# Side-chain replacements in a minibinder for an Rgg-type protein

The target is an HTH-type transcriptional regulator Rgg C-terminal domain-containing protein from Lactobacillaceae, possibly just one domain of it.

Target sequence: MLKNGSETIDVNWNHQADFLYIILSTALIMAFQGKIPELAQLIKQAGNSIHNEQYLYEKTELHFIKGLLDYLKGDRIVAKQSIKESIDVFQVLNSPKLVDLYNRRWQEFLNRQKIDNKKFR

The starting design, a 71-residue minibinder: MKTAAERLRERIEKRLPDFSEEERETIFFILSENPALRPADDEMVERSLGLIQDAEEYFDPALAAARRARQ

Predicted complex (target, then binder):
């Protein structure tokens, strides 16, 4: 079960970072595939797992992914603001590779939405 | 002597054969550039692919069943 009220997350920072990588990567994939219920649940689980400031990069990535969910749900102005905020954080963190990566991910996401025939919603 | 990208693509194809080519390419696109991982962590890749399959089965079992029936 991905979410069980009794599940214990390992507090070892290596194991939590591994867990966050898996959840966030899967959430990105679900967003690109337009799988809204799966995406929303993974976002919730990731948010519940971030317990401290040492996961700032993952927290920023989660904020980006929340923006993708908002876009899929039709809240495109809110979505674009969240995307901009996330990339701005990577800029402030002096992470030009991450800025480039997330700009490319955003552009590819938008490109996929323009091609997607909405009659299969 | 396969590259990390070639190994990842082969692993996705082997692990998720019931997914479409478009779906597998999306998975490859996201997983091939992971800023939080050290390069070529095979265990982490396998766990990610497992979660993708498990999440679909848990959240949309009808789609998972339909996908298998088409293969």
């Amino acid at each position: 079960m991905l979410k069980n009220g009794s599940e214990t997350i390992d507090v070892n920072w290596n194991h939590q970072a591994d867990f966050l990588y898996i959840i966030l990567s899967t959430a990105l994939i679900m967003a690109f595939q337009g799988k809204i219920p799966e995406l929303a649940q993974l976002i919730k689980q990731a948010g519940n797992s971030i317990h401290n400031e040492q996961y700032l990069y993952e927290k920023t990535e989660l904020h980006f992914i929340k923006g993708l969910l908002d876009y899929l749900k039709g809240d495109r102005i809110v979505a674009k603001q969240s995307i901009k905020e996330s990339i701005d954080v990577f800029q402030v963190l002096n992470s030009p590779k991450l800025v480039d990566l997330y700009n490319r991910r955003w552009q590819e996401f938008l490109n996929r939405q323009k091609i997607d025939n909405k009659k299969f919603r | 002597m396969k590259t990390a990208a070639e190994r990842l693509r082969e692993r996705i194809e082997k692990r998720l054969p019931d997914f479409s080519e478009e779906e597998r390419e999306t998975i490859f696109f996201i997983l091939s550039e992971n800023p939080a991982l050290r390069p070529a962590d095979d265990e982490m890749v396998e766990r990610s692919l497992g979660l993708i399959q498990d999440a679909e089965e848990y959240f949309d079992p009808a789609l998972a069943a339909a996908r298998r029936a088409r293969q």

The target site is mostly helical, running from Ala17 to Gln45 and from Leu98 to Lys119. All structures and outcomes here are computed, not measured. Each candidate modifies the best design so far, the incumbent, and displaces it only by ranking higher. The starting design cannot be placed reliably on the target.

1. The first candidate has alanine in place of Glu56, on binder helix 3, with no contacts yet assignable. The way I see it, this is a non-event for predicted binding. The placement stays uncertain, leaving no contacts to interpret.

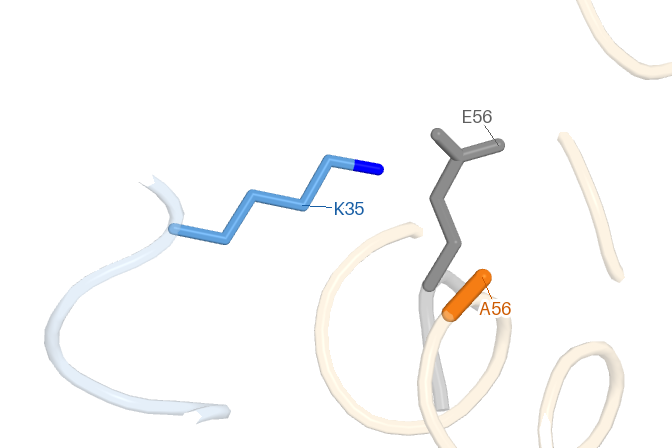
Alanine (orange) in place of binder Glu56 (gray), with target Lys35 (blue). The close-ups each come from a single predicted structure, whose polar contacts are dashed; the text goes by what most predictions agree on, which may be fewer bonds.

2. Next comes proline in place of Arg47, also on binder helix 3 and without assignable partners. Introduced into the incumbent, it produces a loss in predicted binding. There is still no dependable pose, but proline lacks a backbone amide hydrogen and probably disturbs the helix.

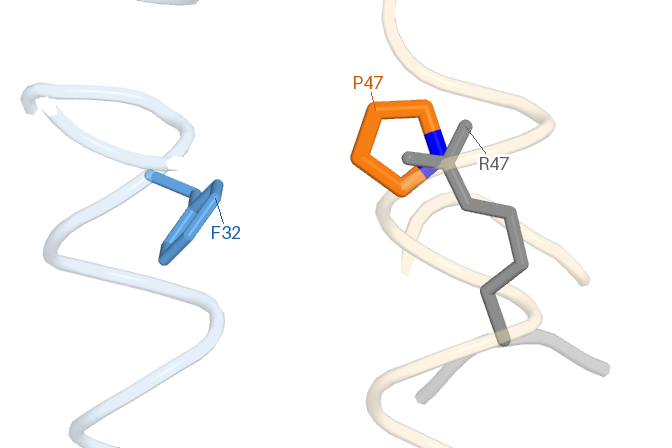
Proline in place of binder Arg47, with target Phe32 and the old binder overlaid on the new pose.

3. This candidate puts phenylalanine in place of Pro35, on binder helix 2, whose contacts are likewise unknown. Relative to the incumbent, it is predicted to be a better binder, and it is carried forward. A credible pose appears, with Phe35 against target Tyr21. Aromatic packing, relief from a helical proline, or both could be responsible.

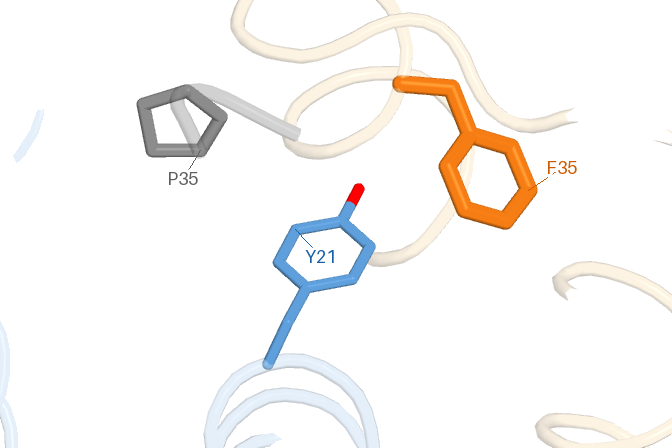
Phenylalanine in place of binder Pro35, with target Tyr21 and the old binder overlaid on the new pose.

4. Isoleucine goes in place of Arg38, a binder loop residue that salt-bridges target Asp18 and meets Tyr21 through packing and a backbone hydrogen bond. I read this as a large loss for predicted binding. The pose becomes unreliable, plausibly because a short, branched hydrocarbon cannot pair with the aspartate.

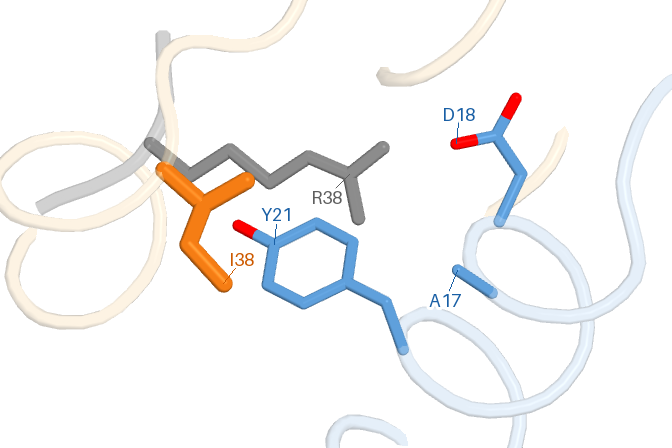
Isoleucine in place of binder Arg38, with target Ala17, Asp18 and Tyr21.

5. On binder helix 2, phenylalanine goes in place of Glu33, which rests on target Leu101 and pairs with Arg105. In the incumbent, this produces a large loss in computed binding. No trustworthy placement remains, suggesting that extra hydrophobic surface cannot substitute for the salt bridge.

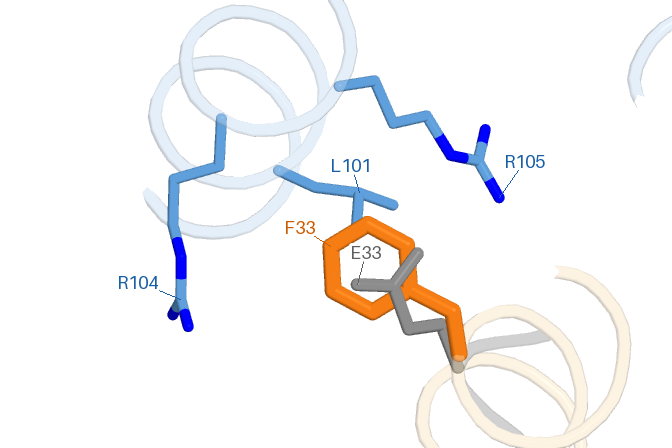
Phenylalanine in place of binder Glu33, with target Leu101, Arg104 and Arg105.

6. Here we have phenylalanine in place of Leu51, on binder helix 3, which sits against target Ile22, Ile23, Thr26 and Leu42. The replacement makes a far better predicted binder and is kept. The ring retains those partners and reaches target Ile9 and Trp13, probably filling a hydrophobic hollow more completely. Elsewhere, binder Phe29 meets target Phe32, while binder Asn34 loses a backbone hydrogen bond to target Tyr21.

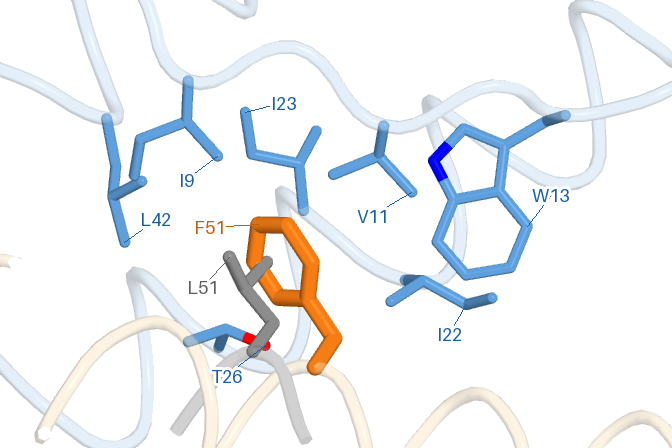
Phenylalanine in place of binder Leu51, with target Ile9, Trp13, Ile22, Ile23, Thr26 and Leu42.

7. Now take tryptophan in place of Ile30, on binder helix 2, which nestles among target Leu28, Ile29 and Phe32. As I see it, this is a large loss for modelled binding. The binder no longer docks convincingly; the indole is probably too bulky for this space.

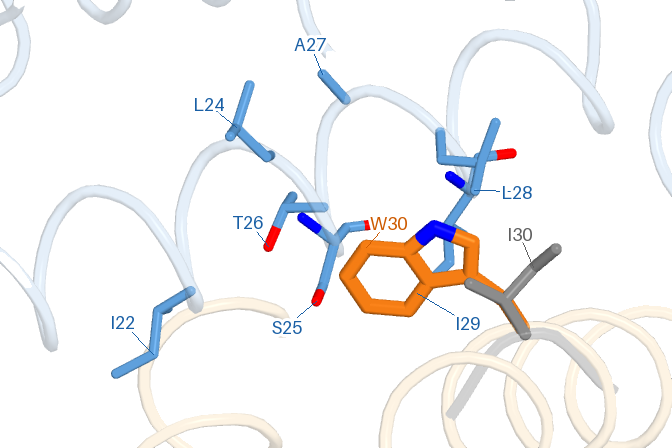
Tryptophan in place of binder Ile30, overlaid on the earlier pose, with target residues Ile22 through Ile29.

8. Leucine goes in place of Ile27, which contacts target Ile29 from binder helix 2. Introduced into the incumbent, it lowers predicted binding. Leucine keeps that contact, and binder Asn34 regains its bond to target Tyr21. Binder Glu22 pairs with target Lys119 but nears the like-charged Asp116. These contacts do not explain the loss.

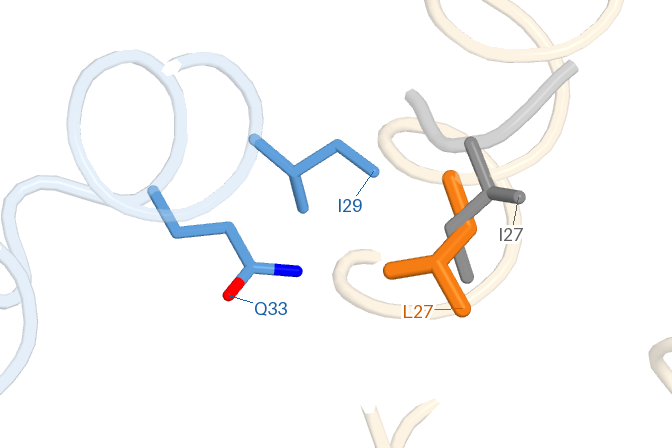
Leucine in place of binder Ile27, with target Ile29 and Gln33.

9. This candidate has threonine in place of Glu56, on binder helix 3, which now grazes target Lys35. It is predicted to be a far better binder and becomes the incumbent. Threonine only brushes target Met30, Lys35 and Glu38. Farther off, binder Glu33 pairs with target Arg104, and binder Glu22 with target Lys119, though close to Asp116. Removing a charge near target Glu38 might help, but alanine did nothing here in the unplaced starting design, so the cause remains uncertain.

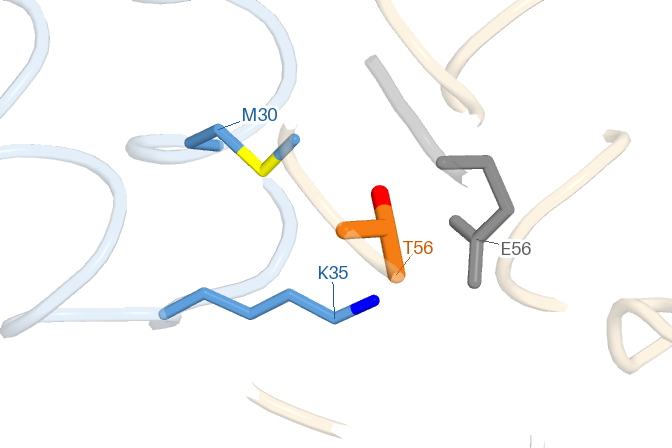
Threonine in place of binder Glu56, with target Met30 and Lys35.

10. On binder helix 2, glutamate goes in place of Thr26, which lies against target Ile29, Phe32 and Gln33 and hydrogen-bonds to Arg112. To my eye, this is a loss for predicted binding. Glutamate salt-bridges target Arg112 but gives up Ile29, and binder Phe29 leaves target Phe32. Threonine's compact fit seems worth more than the added charge pair.

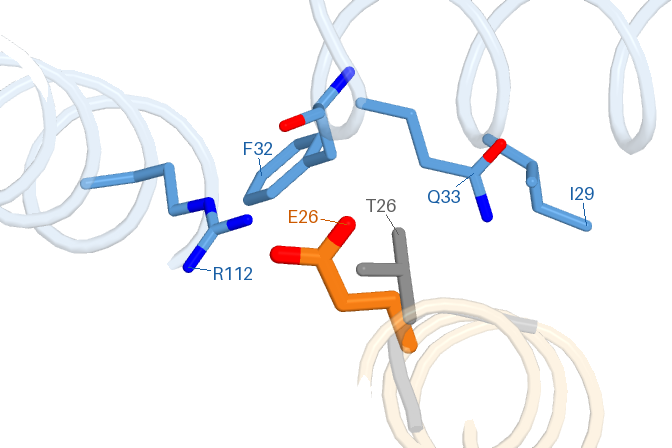
Glutamate in place of binder Thr26, with target Ile29, Phe32, Gln33 and Arg112.

11. Next is alanine in place of Phe29, on binder helix 2, whose ring touches target Phe32, Glu108 and Arg112. Put into the incumbent, it produces essentially no change in computed binding. Alanine has no persistent partner, and binder Glu22 loses its bridge to target Lys119. The ring appears dispensable despite its contacts.

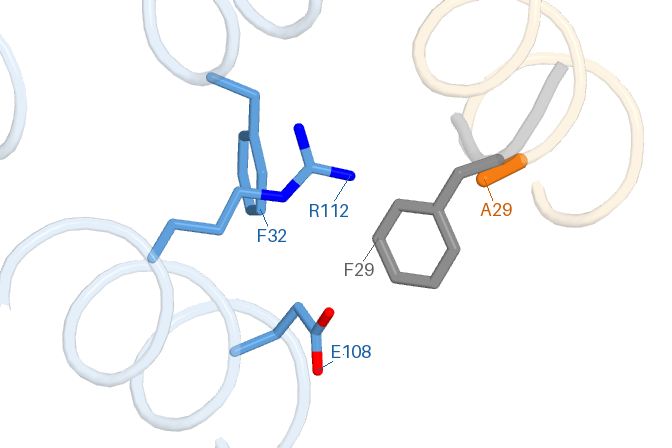
Alanine in place of binder Phe29, with target Phe32, Glu108 and Arg112.

12. Phenylalanine goes in place of Leu31, another binder helix 2 residue leaning on target Ile29. Relative to the incumbent, this makes a roughly equivalent predicted binder. That contact survives, but binder Asn34 loses its hydrogen bond to target Ser25, and binder Phe35 and Arg38 stop packing against target Tyr21. The ring seems to be accommodated without net benefit.

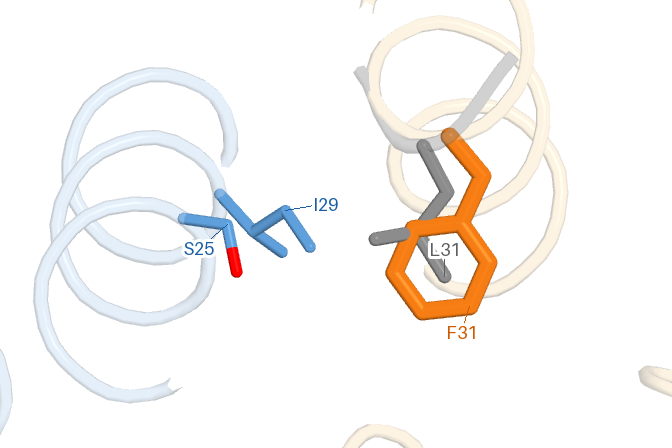
Phenylalanine in place of binder Leu31, with target Ser25 and Ile29.

13. Here lysine goes in place of binder Phe29, the helix 2 ring lying across target Phe32, Glu108 and Arg112. I would call this a non-event for predicted binding. Lysine pairs with target Glu108 but approaches the positive Arg104. Binder Glu33 also nears target Glu108, and binder Thr26 leaves target Phe32. With alanine tolerated too, this position probably contributes little.

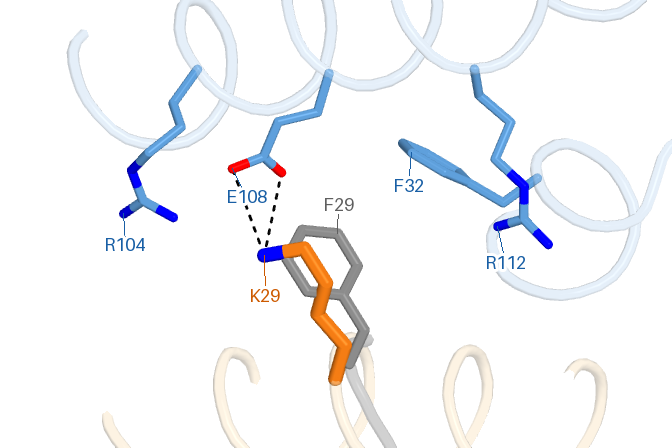
Lysine in place of binder Phe29, with target Phe32, Arg104, Glu108 and Arg112.

14. Alanine goes in place of Glu23, on binder helix 2, which salt-bridges target Lys35 and engages Gln33 through packing and a backbone hydrogen bond. Introduced into the incumbent, it leaves modelled binding about the same. Only the backbone bond remains, and binder Thr26 slips off target Ile29. The salt bridge may be too exposed to water to matter much.

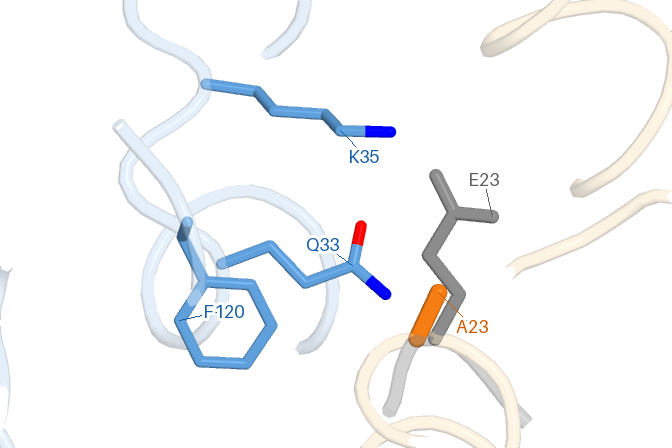
Alanine in place of binder Glu23, with target Gln33, Lys35 and Phe120.

15. This candidate puts alanine in place of Arg47, on binder helix 3, which now pairs with target Asp18 and rests on Ile22. It is expected to bind about as well as the incumbent. Alanine just skims target Ile22, and binder Phe35 loses target Tyr21. Since the arginine seems expendable, proline's earlier penalty probably came from the backbone.

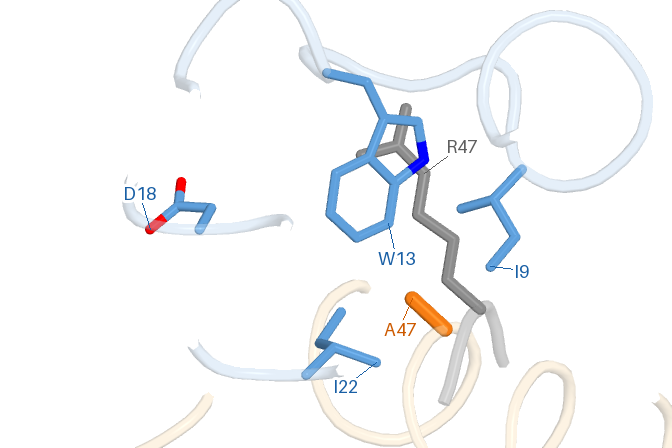
Alanine in place of binder Arg47, with target Ile9, Trp13, Asp18 and Ile22.

16. Glutamine goes in place of Glu25, which salt-bridges target Arg112 from binder helix 2. The way I see it, this makes little difference to predicted binding. Glutamine finds no lasting partner, while binder Thr26 and Phe29 lose target Ile29 and Phe32, respectively. This charge pair also looks optional.

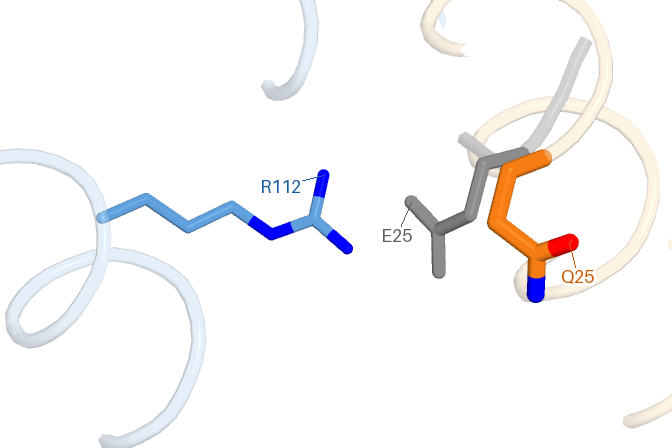
Glutamine in place of binder Glu25, with target Arg112.

17. On binder helix 3, asparagine goes in place of Ile52, which presses against target Thr26 and Ile29. In the incumbent, it produces a large loss in predicted binding. The pose is no longer dependable, probably because a polar amide is costly to bury against this largely nonpolar patch.

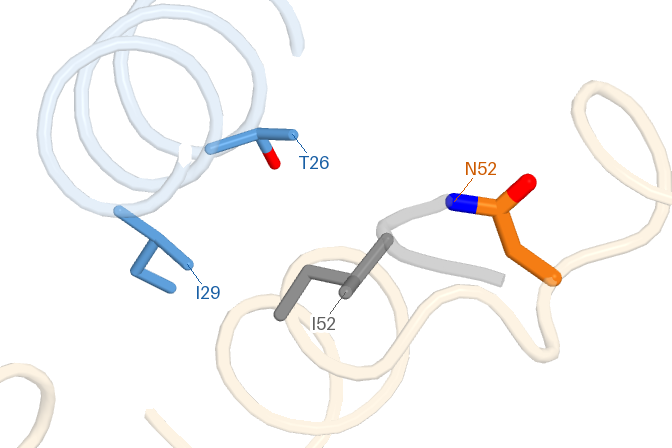
Asparagine in place of binder Ile52, overlaid on the earlier pose, with target Thr26 and Ile29.

The best design overall is candidate 9, carrying phenylalanine in place of both Pro35 and Leu51, and threonine in place of Glu56. Its predicted binding is far better than the starting design's, and its interface is modelled with confidence.

Final sequence: MKTAAERLRERIEKRLPDFSEEERETIFFILSENFALRPADDEMVERSLGFIQDATEYFDPALAAARRARQ

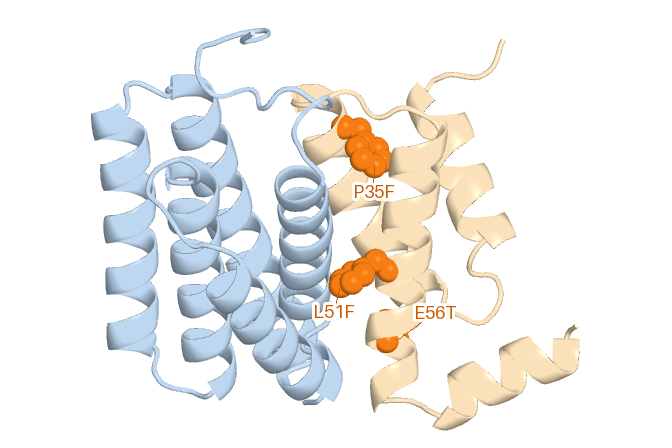
The whole final complex, with the target pale blue, the binder pale orange and side chains that differ from the start as orange spheres.

The predictions favor a closely fitted hydrophobic face on binder helices 2 and 3. That means phenylalanine at 51 against target Ile22, Ile23, Thr26 and Leu42, phenylalanine at 35 beside target Tyr21, and isoleucines at 27, 30 and 52 around target Ile29. They prefer threonine to glutamate at binder positions 26 and 56. They also favor keeping binder Arg38 opposite target Asp18, and binder Glu33 opposite target Arg104 and Arg105.

Binder positions 23, 25, 29 and 47 individually tolerate losing their side-chain interactions, and position 31 accepts a larger ring, so a visible contact is not necessarily an important one. The predictions argue against proline at binder positions 35 and 47, tryptophan's bulk at 30, a polar amide at 52, even the modest shift to leucine at 27, and trading the charges at 33 or 38 for hydrophobic side chains.